The target is a cupin domain-containing protein from Bacillaceae.

Target sequence: MIEGKVNIKQLTDSIKKQYDNFVLANINDHCVRVAVFEGVYEWHSHPDSDESFLVLEGELQIDIEGLEEPIILQPQDFYTVTAGIVHRTRASCRTVNLCFEKDEAETVFITDNRP

Starting binder sequence: GVKGKVKVEIPPSDDPNDPNPVSFELPADTARDVTVDGKKVTVEAQFTPVGDNVEVEVRVLRNGKLRMKRKVVVPKATLPLPEVRFPFGRQ

Modelled complex:
């Protein structure tokens, strides 16, 4: 947990990796995570937690099982994937987003034979 | 139960450039403690017959709580050691 005022852009601008994800703060039994991401994170679900996304930089695409069009999040867009919904995330360029979810939420990965 | 082993691979950290996953074989219906990214986790394997196939489920627990799992379905016939890989990080 980081204490005191944090400028997220200052924090993430120093991250040169293709991927980083860490807990910015805990709020009771939930957390705010910061993610720097590019690429594809495979299909999965979180049976015990909703997961909200707030994009700060770049563009995040969320594919939802059973939905033909992705949810496309640009900076300042917010979207919640409810518990148990099978989804994947994609970013064609460097993105920075916040995630809001239960601390230590479970992840169930889906069989790799998906297209 | 069904006999066999599963090869499990878990990334050592969230660094995609780290080439050395935590990798080990886990016999059917057993559990093993390993250290991943400085944290102790328990990895369990469960094999369940499904027709001519076997469902292989690998679960990763920390402090007794399920953190992640994945399953694959493989033929019962003698085939290469089934493999379950977990992705880097979280998204």
């Amino acid at each position: 947990m980081i204490e005191g005022k944090v400028n997220i852009k200052q924090l993430t601008d120093s991250i040169k990796k293709q991927y980083d994800n860490f807990v910015l703060a805990n709020i009771n039994d939930h957390c705010v995570r910061v993610a720097v991401f590019e690429g594809v994170y495979e299909w999965h679900s979180h049976p015990d937690s909703d997961e909200s996304f707030l994009v700060l930089e770049g563009e995040l695409q969320i594919d939802i099982e059973g939905l033909e069009e992705p949810i496309i999040l640009q900076p300042q867009d917010f979207y919640t994937v409810t518990a148990g919904i099978v989804h994947r995330t994609r970013a064609s360029c460097r993105t920075v987003n916040l995630c809001f979810e239960k601390d230590e939420a479970e992840t169930v990965f889906i069989t790799d034979n998906r297209p | 139960g069904v006999k066999g082993k599963v090869k499990v691979e878990i990334p050592p950290s969230d660094d995609p450039n780290d080439p050395n996953p935590v990798s080990f074989e886990l016999p059917a219906d057993t559990a093993r403690d390993v250290t991943v990214d400085g944290k102790k986790v328990t990895v369990e394997a469960q094999f369940t017959p499904v027709g001519d196939n076997v469902e292989v489920e690998v679960r990763v627990l920390r402090n007794g709580k399920l953190r992640m799992k994945r399953k694959v379905v493989v033929p019962k016939a003698t085939l290469p050691l089934p493999e379950v890989r977990f992705p880097f990080g979280r998204q």

All structures and binding outcomes described here are computed predictions, not measurements.

The first variant carries Pro16Glu, at a binder loop residue with no steady target contact. Predicted binding stays about the same. Glu16 lies against target Gln18 and hydrogen-bonds to its backbone, but this contact from a possibly mobile loop seems to add little.

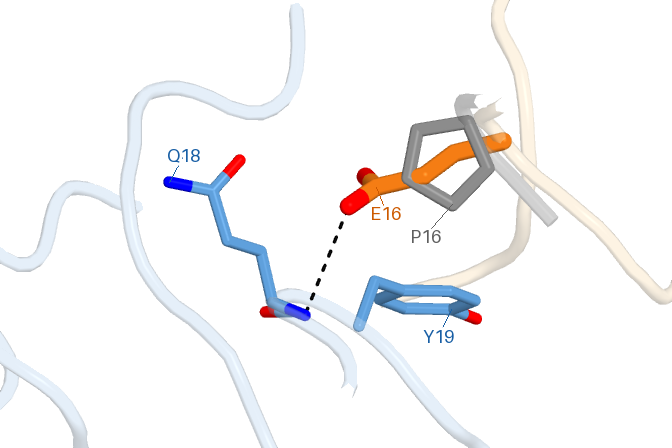
Pro16Glu near target Gln18 and Tyr19, with the old side chain in gray, the new one in orange and target residues in blue. Only one of the repeated predictions is pictured each time, with dashes for its possible hydrogen bonds; the text counts only contacts that most of the models share.

Asp14His alters the same loop, where the aspartate grazes target Tyr19 and Asn21. The change is predicted to leave binding much as it is. Histidine brushes the same two residues just as lightly.

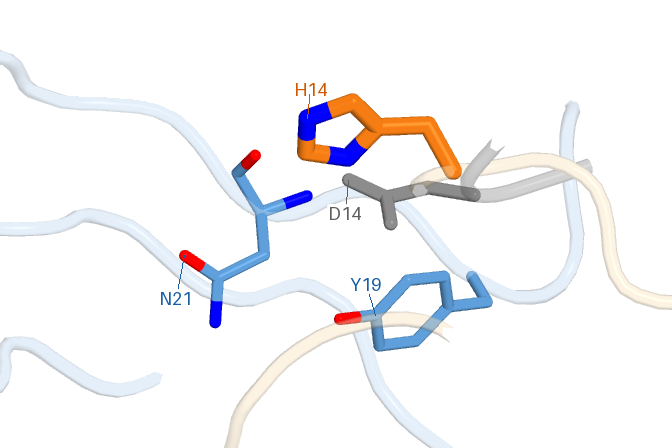
Asp14His beside target Tyr19 and Asn21.

Pro87His replaces a proline in the binder's C-terminal tail that rests on target Tyr41, Glu42 and Phe109. No real difference in binding is predicted. His87 keeps all three contacts and adds a hydrogen bond to Glu42, while the salt bridge from binder Arg62 to target Glu104 is lost, so gains and losses may cancel.

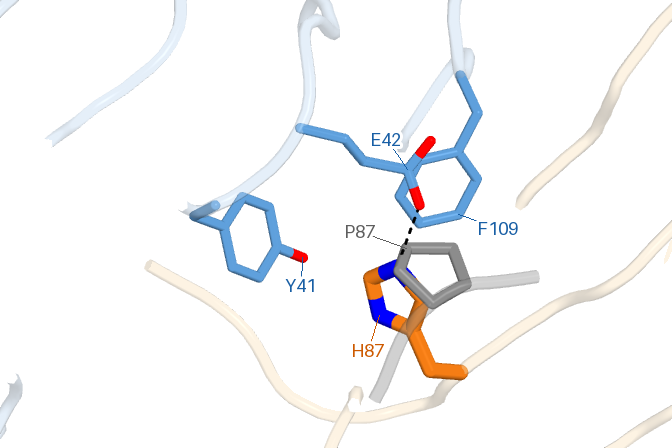
Pro87His with target Tyr41, Glu42 and Phe109, the old binder overlaid on the new pose.

Asp14His returns together with Gln91Met. The terminal glutamine touches target Phe37, Tyr41 and Thr89 and hydrogen-bonds to His44 and Asn97. Predicted binding again matches that of the parent, still the starting design. His14 now grazes target Lys17 and Asp20, and Met91 keeps only the two aromatic contacts, which suggests that the glutamine's hydrogen bonds are dispensable.

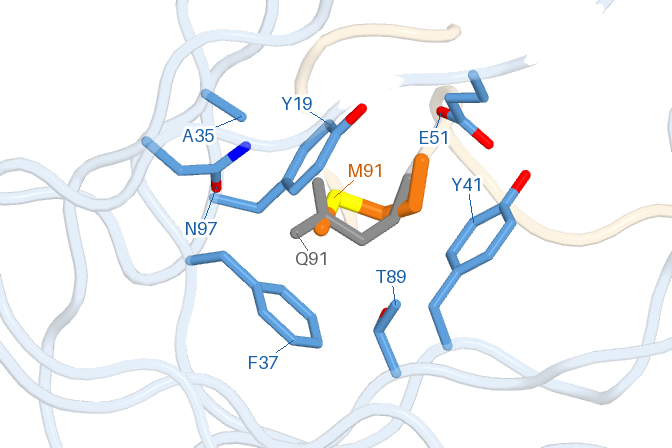
Gln91Met among target residues including Phe37, Tyr41 and Asn97.

Met68Val and Phe86Asn change residues on neighboring binder strands. Both touch target Phe109, and Met68 also reaches Thr107. The pair is predicted to impair binding severely, and the binder cannot be placed on the target with confidence. A shorter side chain and a polar one probably strip nonpolar cover from Phe109, though their shares cannot be separated.

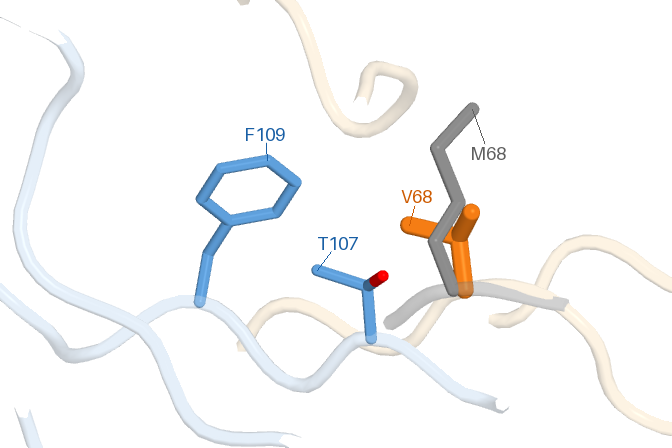
Met68Val with target Thr107 and Phe109.

The next variant combines Phe86Tyr and Pro87Tyr, at two residues that sit against target Phe109, with the proline also meeting Tyr41 and Glu42. A large loss of binding is predicted, with no reliable bound arrangement. The added hydroxyl at 86 or the bulky ring at 87 may crowd this patch.

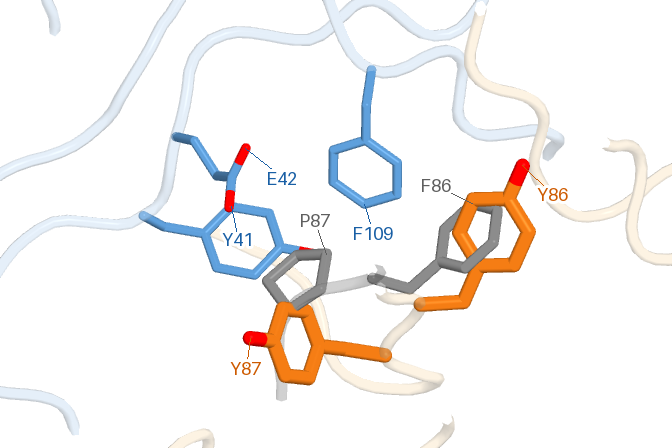
Phe86Tyr and Pro87Tyr near target Tyr41, Glu42 and Phe109, the variant overlaid on the parent's pose.

Arg67Lys comes with Phe86Gly. Binder Arg67 forms a salt bridge with target Glu104 and a backbone hydrogen bond with Thr107, while Phe86 contacts target Phe109. These changes are predicted to impair binding greatly, leaving the binder's position uncertain. Lysine keeps the charge, whereas glycine removes a whole ring and may loosen the strand, so Phe86Gly is the likelier cause, though it is not tested alone.

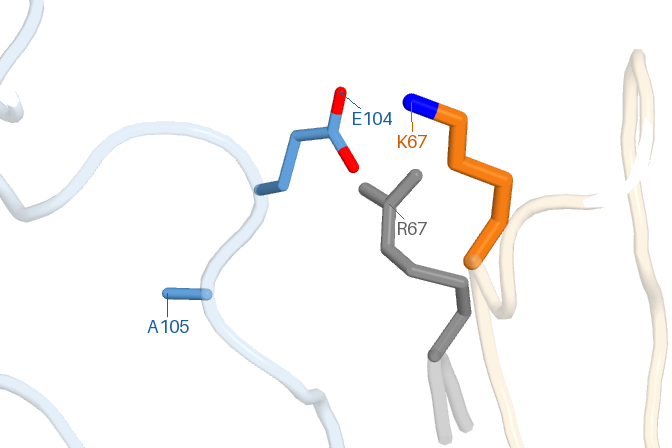
Arg67Lys near target Glu104 and Ala105.

Asp14Leu and Met68Pro pair a loop residue that skims target Tyr19 and Asn21 with a strand residue that lies on Thr107 and Phe109. Modelled binding falls sharply, and no trustworthy complex emerges. Proline lacks a backbone NH and fits poorly in a sheet, so it plausibly distorts the binder strand that pairs with the target.

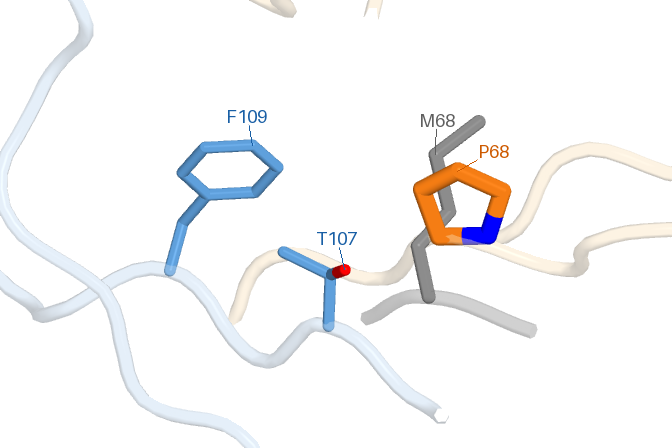
Met68Pro with target Thr107 and Phe109.

Arg90Ala and Gln91Leu alter the end of the tail. Binder Arg90 hydrogen-bonds through its backbone to target Tyr19 and Asn21 and forms a salt bridge with Glu101, but also presses against the like-charged Arg33. Gln91 sits by target Phe37 and Tyr41. The pair is predicted to improve binding, and this variant becomes the parent. Ala90 touches target Phe109, Leu91 has no steady contact, and binder Phe88 now settles against target Tyr19 and Tyr41, with a backbone hydrogen bond to the latter. Relief of charge repulsion and a repositioned tail may both contribute.

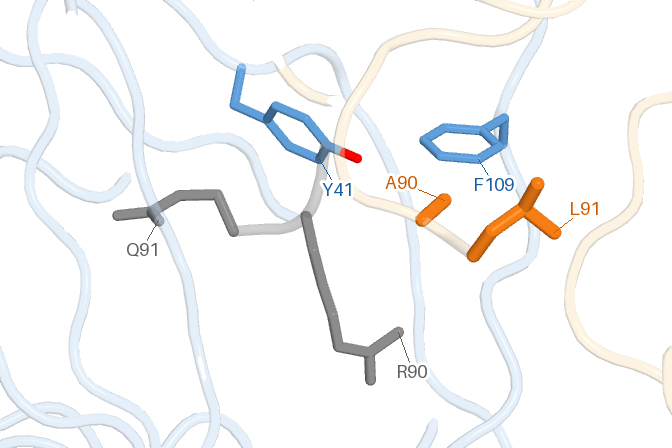
Arg90Ala and Gln91Leu with target Tyr41 and Phe109, the old binder overlaid on the new pose.

Leu66Phe enlarges a binder strand residue that leans on target Glu106. Binding is predicted to be essentially unchanged. The ring reaches target Val108 as well, but extra bulk here appears to bring no advantage.

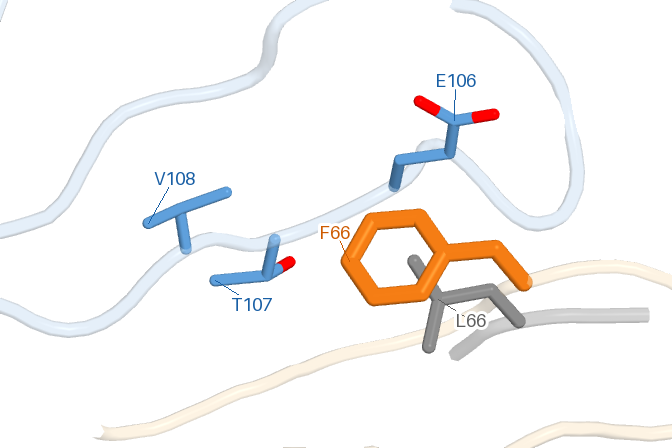
Leu66Phe beside target Glu106, Thr107 and Val108.

Leu66Val shrinks that same residue over target Glu106, and Gly89Phe replaces a tail glycine that only brushes target Tyr19 and Tyr41. Together they are predicted to improve binding, and both are carried forward. Val66 keeps its contact, Phe89 lies on target Thr107 and Phe109, and binder Asp14 gains a salt bridge with target Lys17. The new ring is the likelier source of the gain, since it covers nonpolar surface that glycine cannot, but the variant does not isolate it.

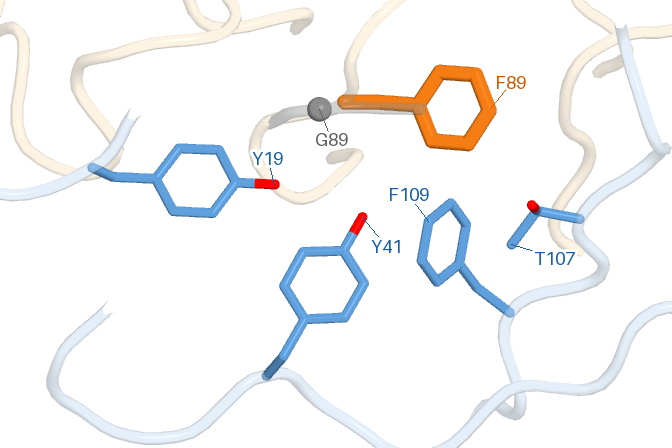
Gly89Phe with target Tyr19, Tyr41, Thr107 and Phe109.

Phe88Leu changes a binder residue nestled among target Tyr19, Phe37 and Tyr41. On its own, it is predicted to impair binding. Leu88 holds no steady contact, binder Phe89 picks up the two tyrosines, and hydrogen bonds to target Ile110 and Thr111 disappear. This aromatic cluster seems to suit a flat ring better than a branched aliphatic side chain.

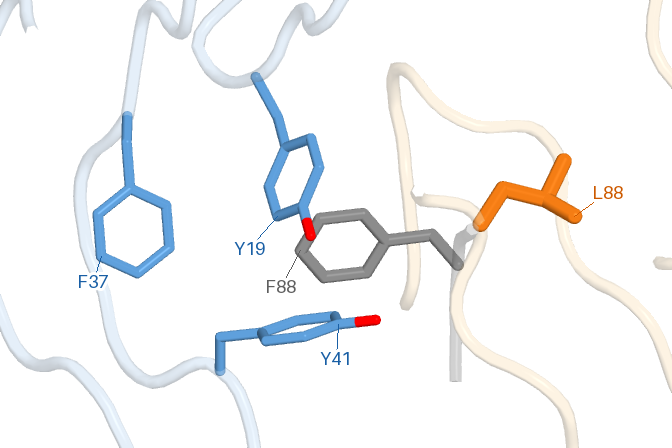
Phe88Leu with target Tyr19, Phe37 and Tyr41.

Val72Arg, at a strand position in light contact with target Thr111, accompanies Phe86Tyr over target Phe109. The prediction is weaker binding than the parent's. Both new residues keep the old contacts, but binder Phe88 leaves target Phe37 and Tyr41, and binder Phe89 leaves Phe109. The hydroxyl may displace the tail, although Arg72 could also be responsible.

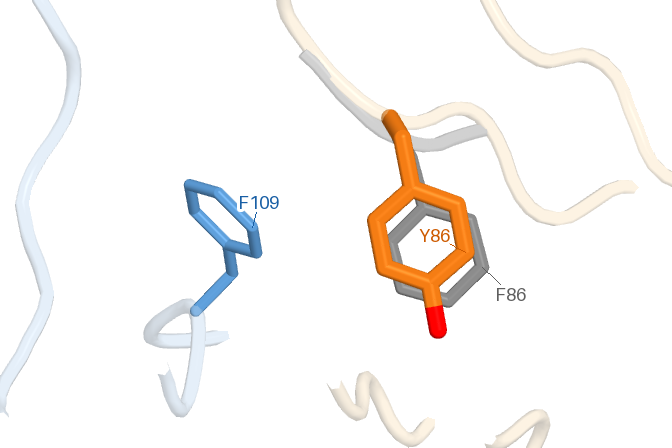
Phe86Tyr against target Phe109.

Arg67Lys is now paired with Phe86Trp. In this parent, Arg67 lies on target Glu104, close to Arg33, and Phe86 still meets target Phe109. The combination is predicted to impair binding drastically, with no dependable placement of the binder. Tryptophan may be too large for the space, but the lysine is a shared feature of this variant and the one with Phe86Gly, so it cannot be cleared.

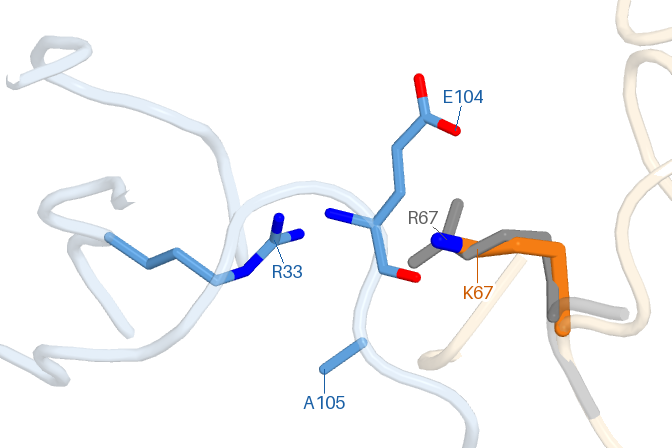
Arg67Lys near target Arg33, Glu104 and Ala105.

Leu91Trp replaces the binder's terminal residue, which has no lasting contact with the target. This change is predicted to improve binding and passes into the parent. Trp91 hydrogen-bonds through its backbone to target Arg33, while binder Asp14 meets target Tyr19 and binder Val72 meets target Thr111. The indole itself gains no steady packing, so the contacts do not explain why tryptophan helps.

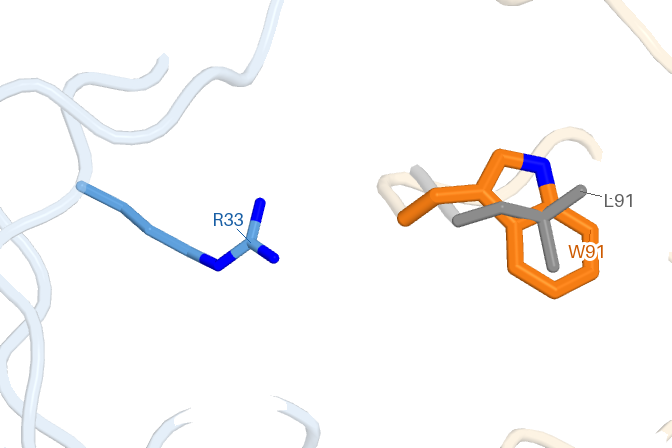
Leu91Trp beside target Arg33.

Pro16Lys and Ala90Ser change a proline that skims target Gln18 and Tyr19 and an alanine that now rests on target Asn21. Binding is predicted to suffer. Ser90 keeps that contact and adds a hydrogen bond to Tyr19, but Lys16 makes no steady contact, binder Asp14 loses its salt bridge with target Lys17, and binder Phe88 comes off target Tyr41. A positive charge near Lys17 or a shifted tail could account for the decline.

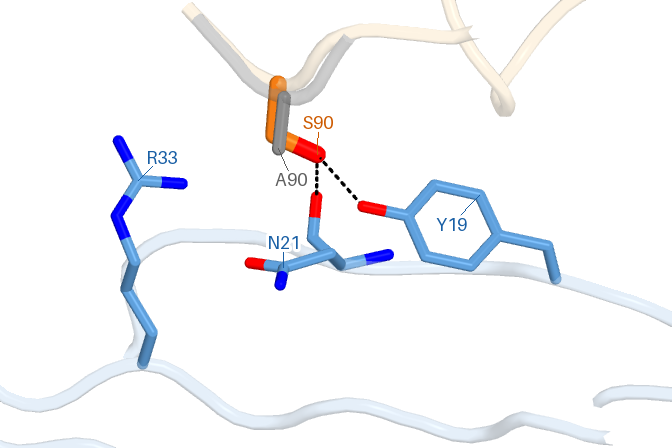
Ala90Ser with target Tyr19, Asn21 and Arg33.

Phe89Leu alters the binder residue spanning target Thr107 and Phe109. The single change is predicted to impair binding heavily. Leu89 still touches Phe109 but no longer reaches Thr107, suggesting that the site needs the breadth of a ring and that hydrophobicity alone is insufficient.

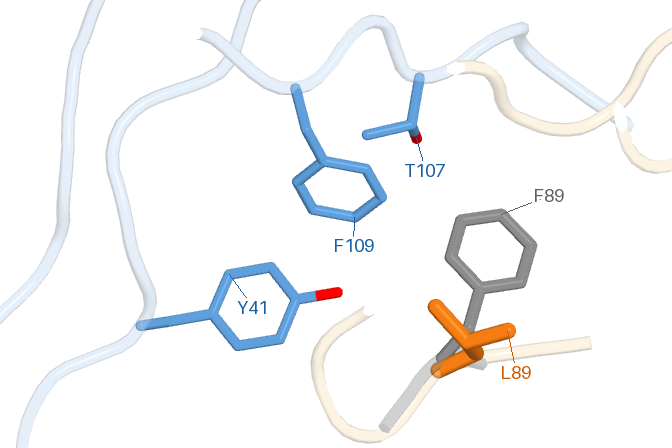
Phe89Leu with target Tyr41, Thr107 and Phe109.

Arg67Pro and Lys69His both fall on the binder's pairing strand. Arg67 lies on target Glu104, while Lys69 forms a salt bridge with target Glu106, touches Val108 and makes backbone hydrogen bonds with Thr107 and Phe109. Much weaker binding is predicted. The backbone pairing survives, but Pro67 loses Glu104 and His69 offers Glu106 a hydrogen bond in place of the salt bridge. Removing two positive charges from this acidic stretch probably hurts, and proline may also strain the strand.

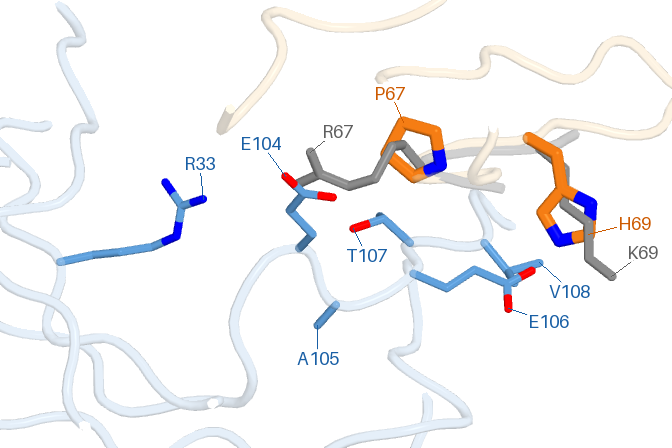
Arg67Pro and Lys69His along target Glu104 to Val108, with Arg33 also shown.

Arg67Ile and Lys69Arg change the same two residues, over target Glu104 and Glu106. This pair, too, is predicted to impair binding by a wide margin. Arg69 preserves the lysine's contacts, including the salt bridge, whereas Ile67 loses Glu104, and binder Phe88 slips off target Tyr41. That points toward position 67, without ruling out a cost from Arg69.

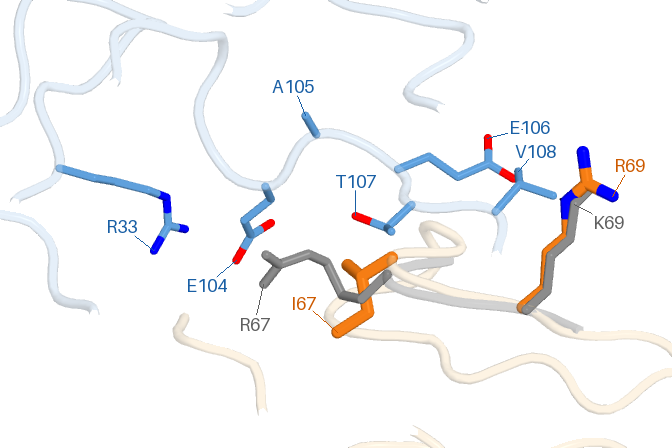
Arg67Ile and Lys69Arg along target Glu104 to Val108, with Arg33 also shown.

The best design overall is the Leu91Trp variant, which differs from the start by Leu66Val, Gly89Phe, Arg90Ala and Gln91Trp. Its interface is confidently modelled, and it is predicted to bind far better than the starting design.

Final binder sequence: GVKGKVKVEIPPSDDPNDPNPVSFELPADTARDVTVDGKKVTVEAQFTPVGDNVEVEVRVLRNGKVRMKRKVVVPKATLPLPEVRFPFFAW

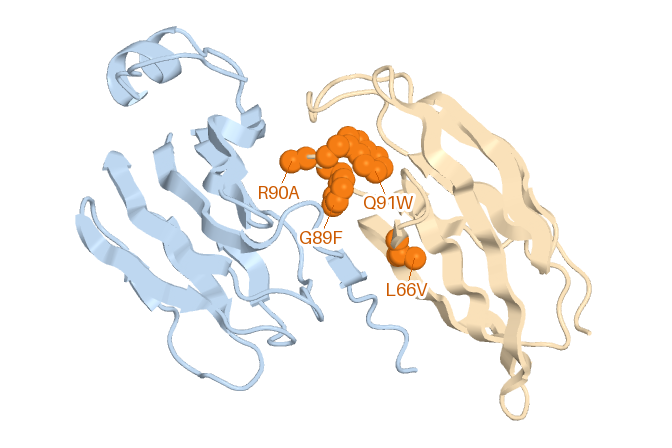
The final complex, with the target in pale blue, the binder in pale orange and the side chains that differ from the start as orange spheres.

Against this target, the predictions favor a binder strand that pairs its backbone with target Thr107 and Phe109 and carries long, positive side chains: Arg67 over target Glu104, Lys69 toward Glu106 and Arg70 toward Glu42. They also favor nonpolar cover for target Phe109 from binder Met68, Phe86, Pro87 and Phe89. Every variant altering binder position 67, 68 or 86 has weaker predicted binding, though always with a second change present, so these residues are best kept, and proline is best left out of the pairing strand.

The clearest predicted preferences are for aromatic rings in the tail, with binder Phe88 against target Tyr19 and Tyr41 and binder Phe89 across target Thr107 and Phe109. Leucine substitutes poorly for either. The tail fares best ending in Ala90 and Trp91, without an arginine at 90 to crowd target Arg33. Binder position 66 appears to accept nonpolar side chains of different sizes, while added hydrogen bonds from positions 16, 87 and 90 come with no predicted gain.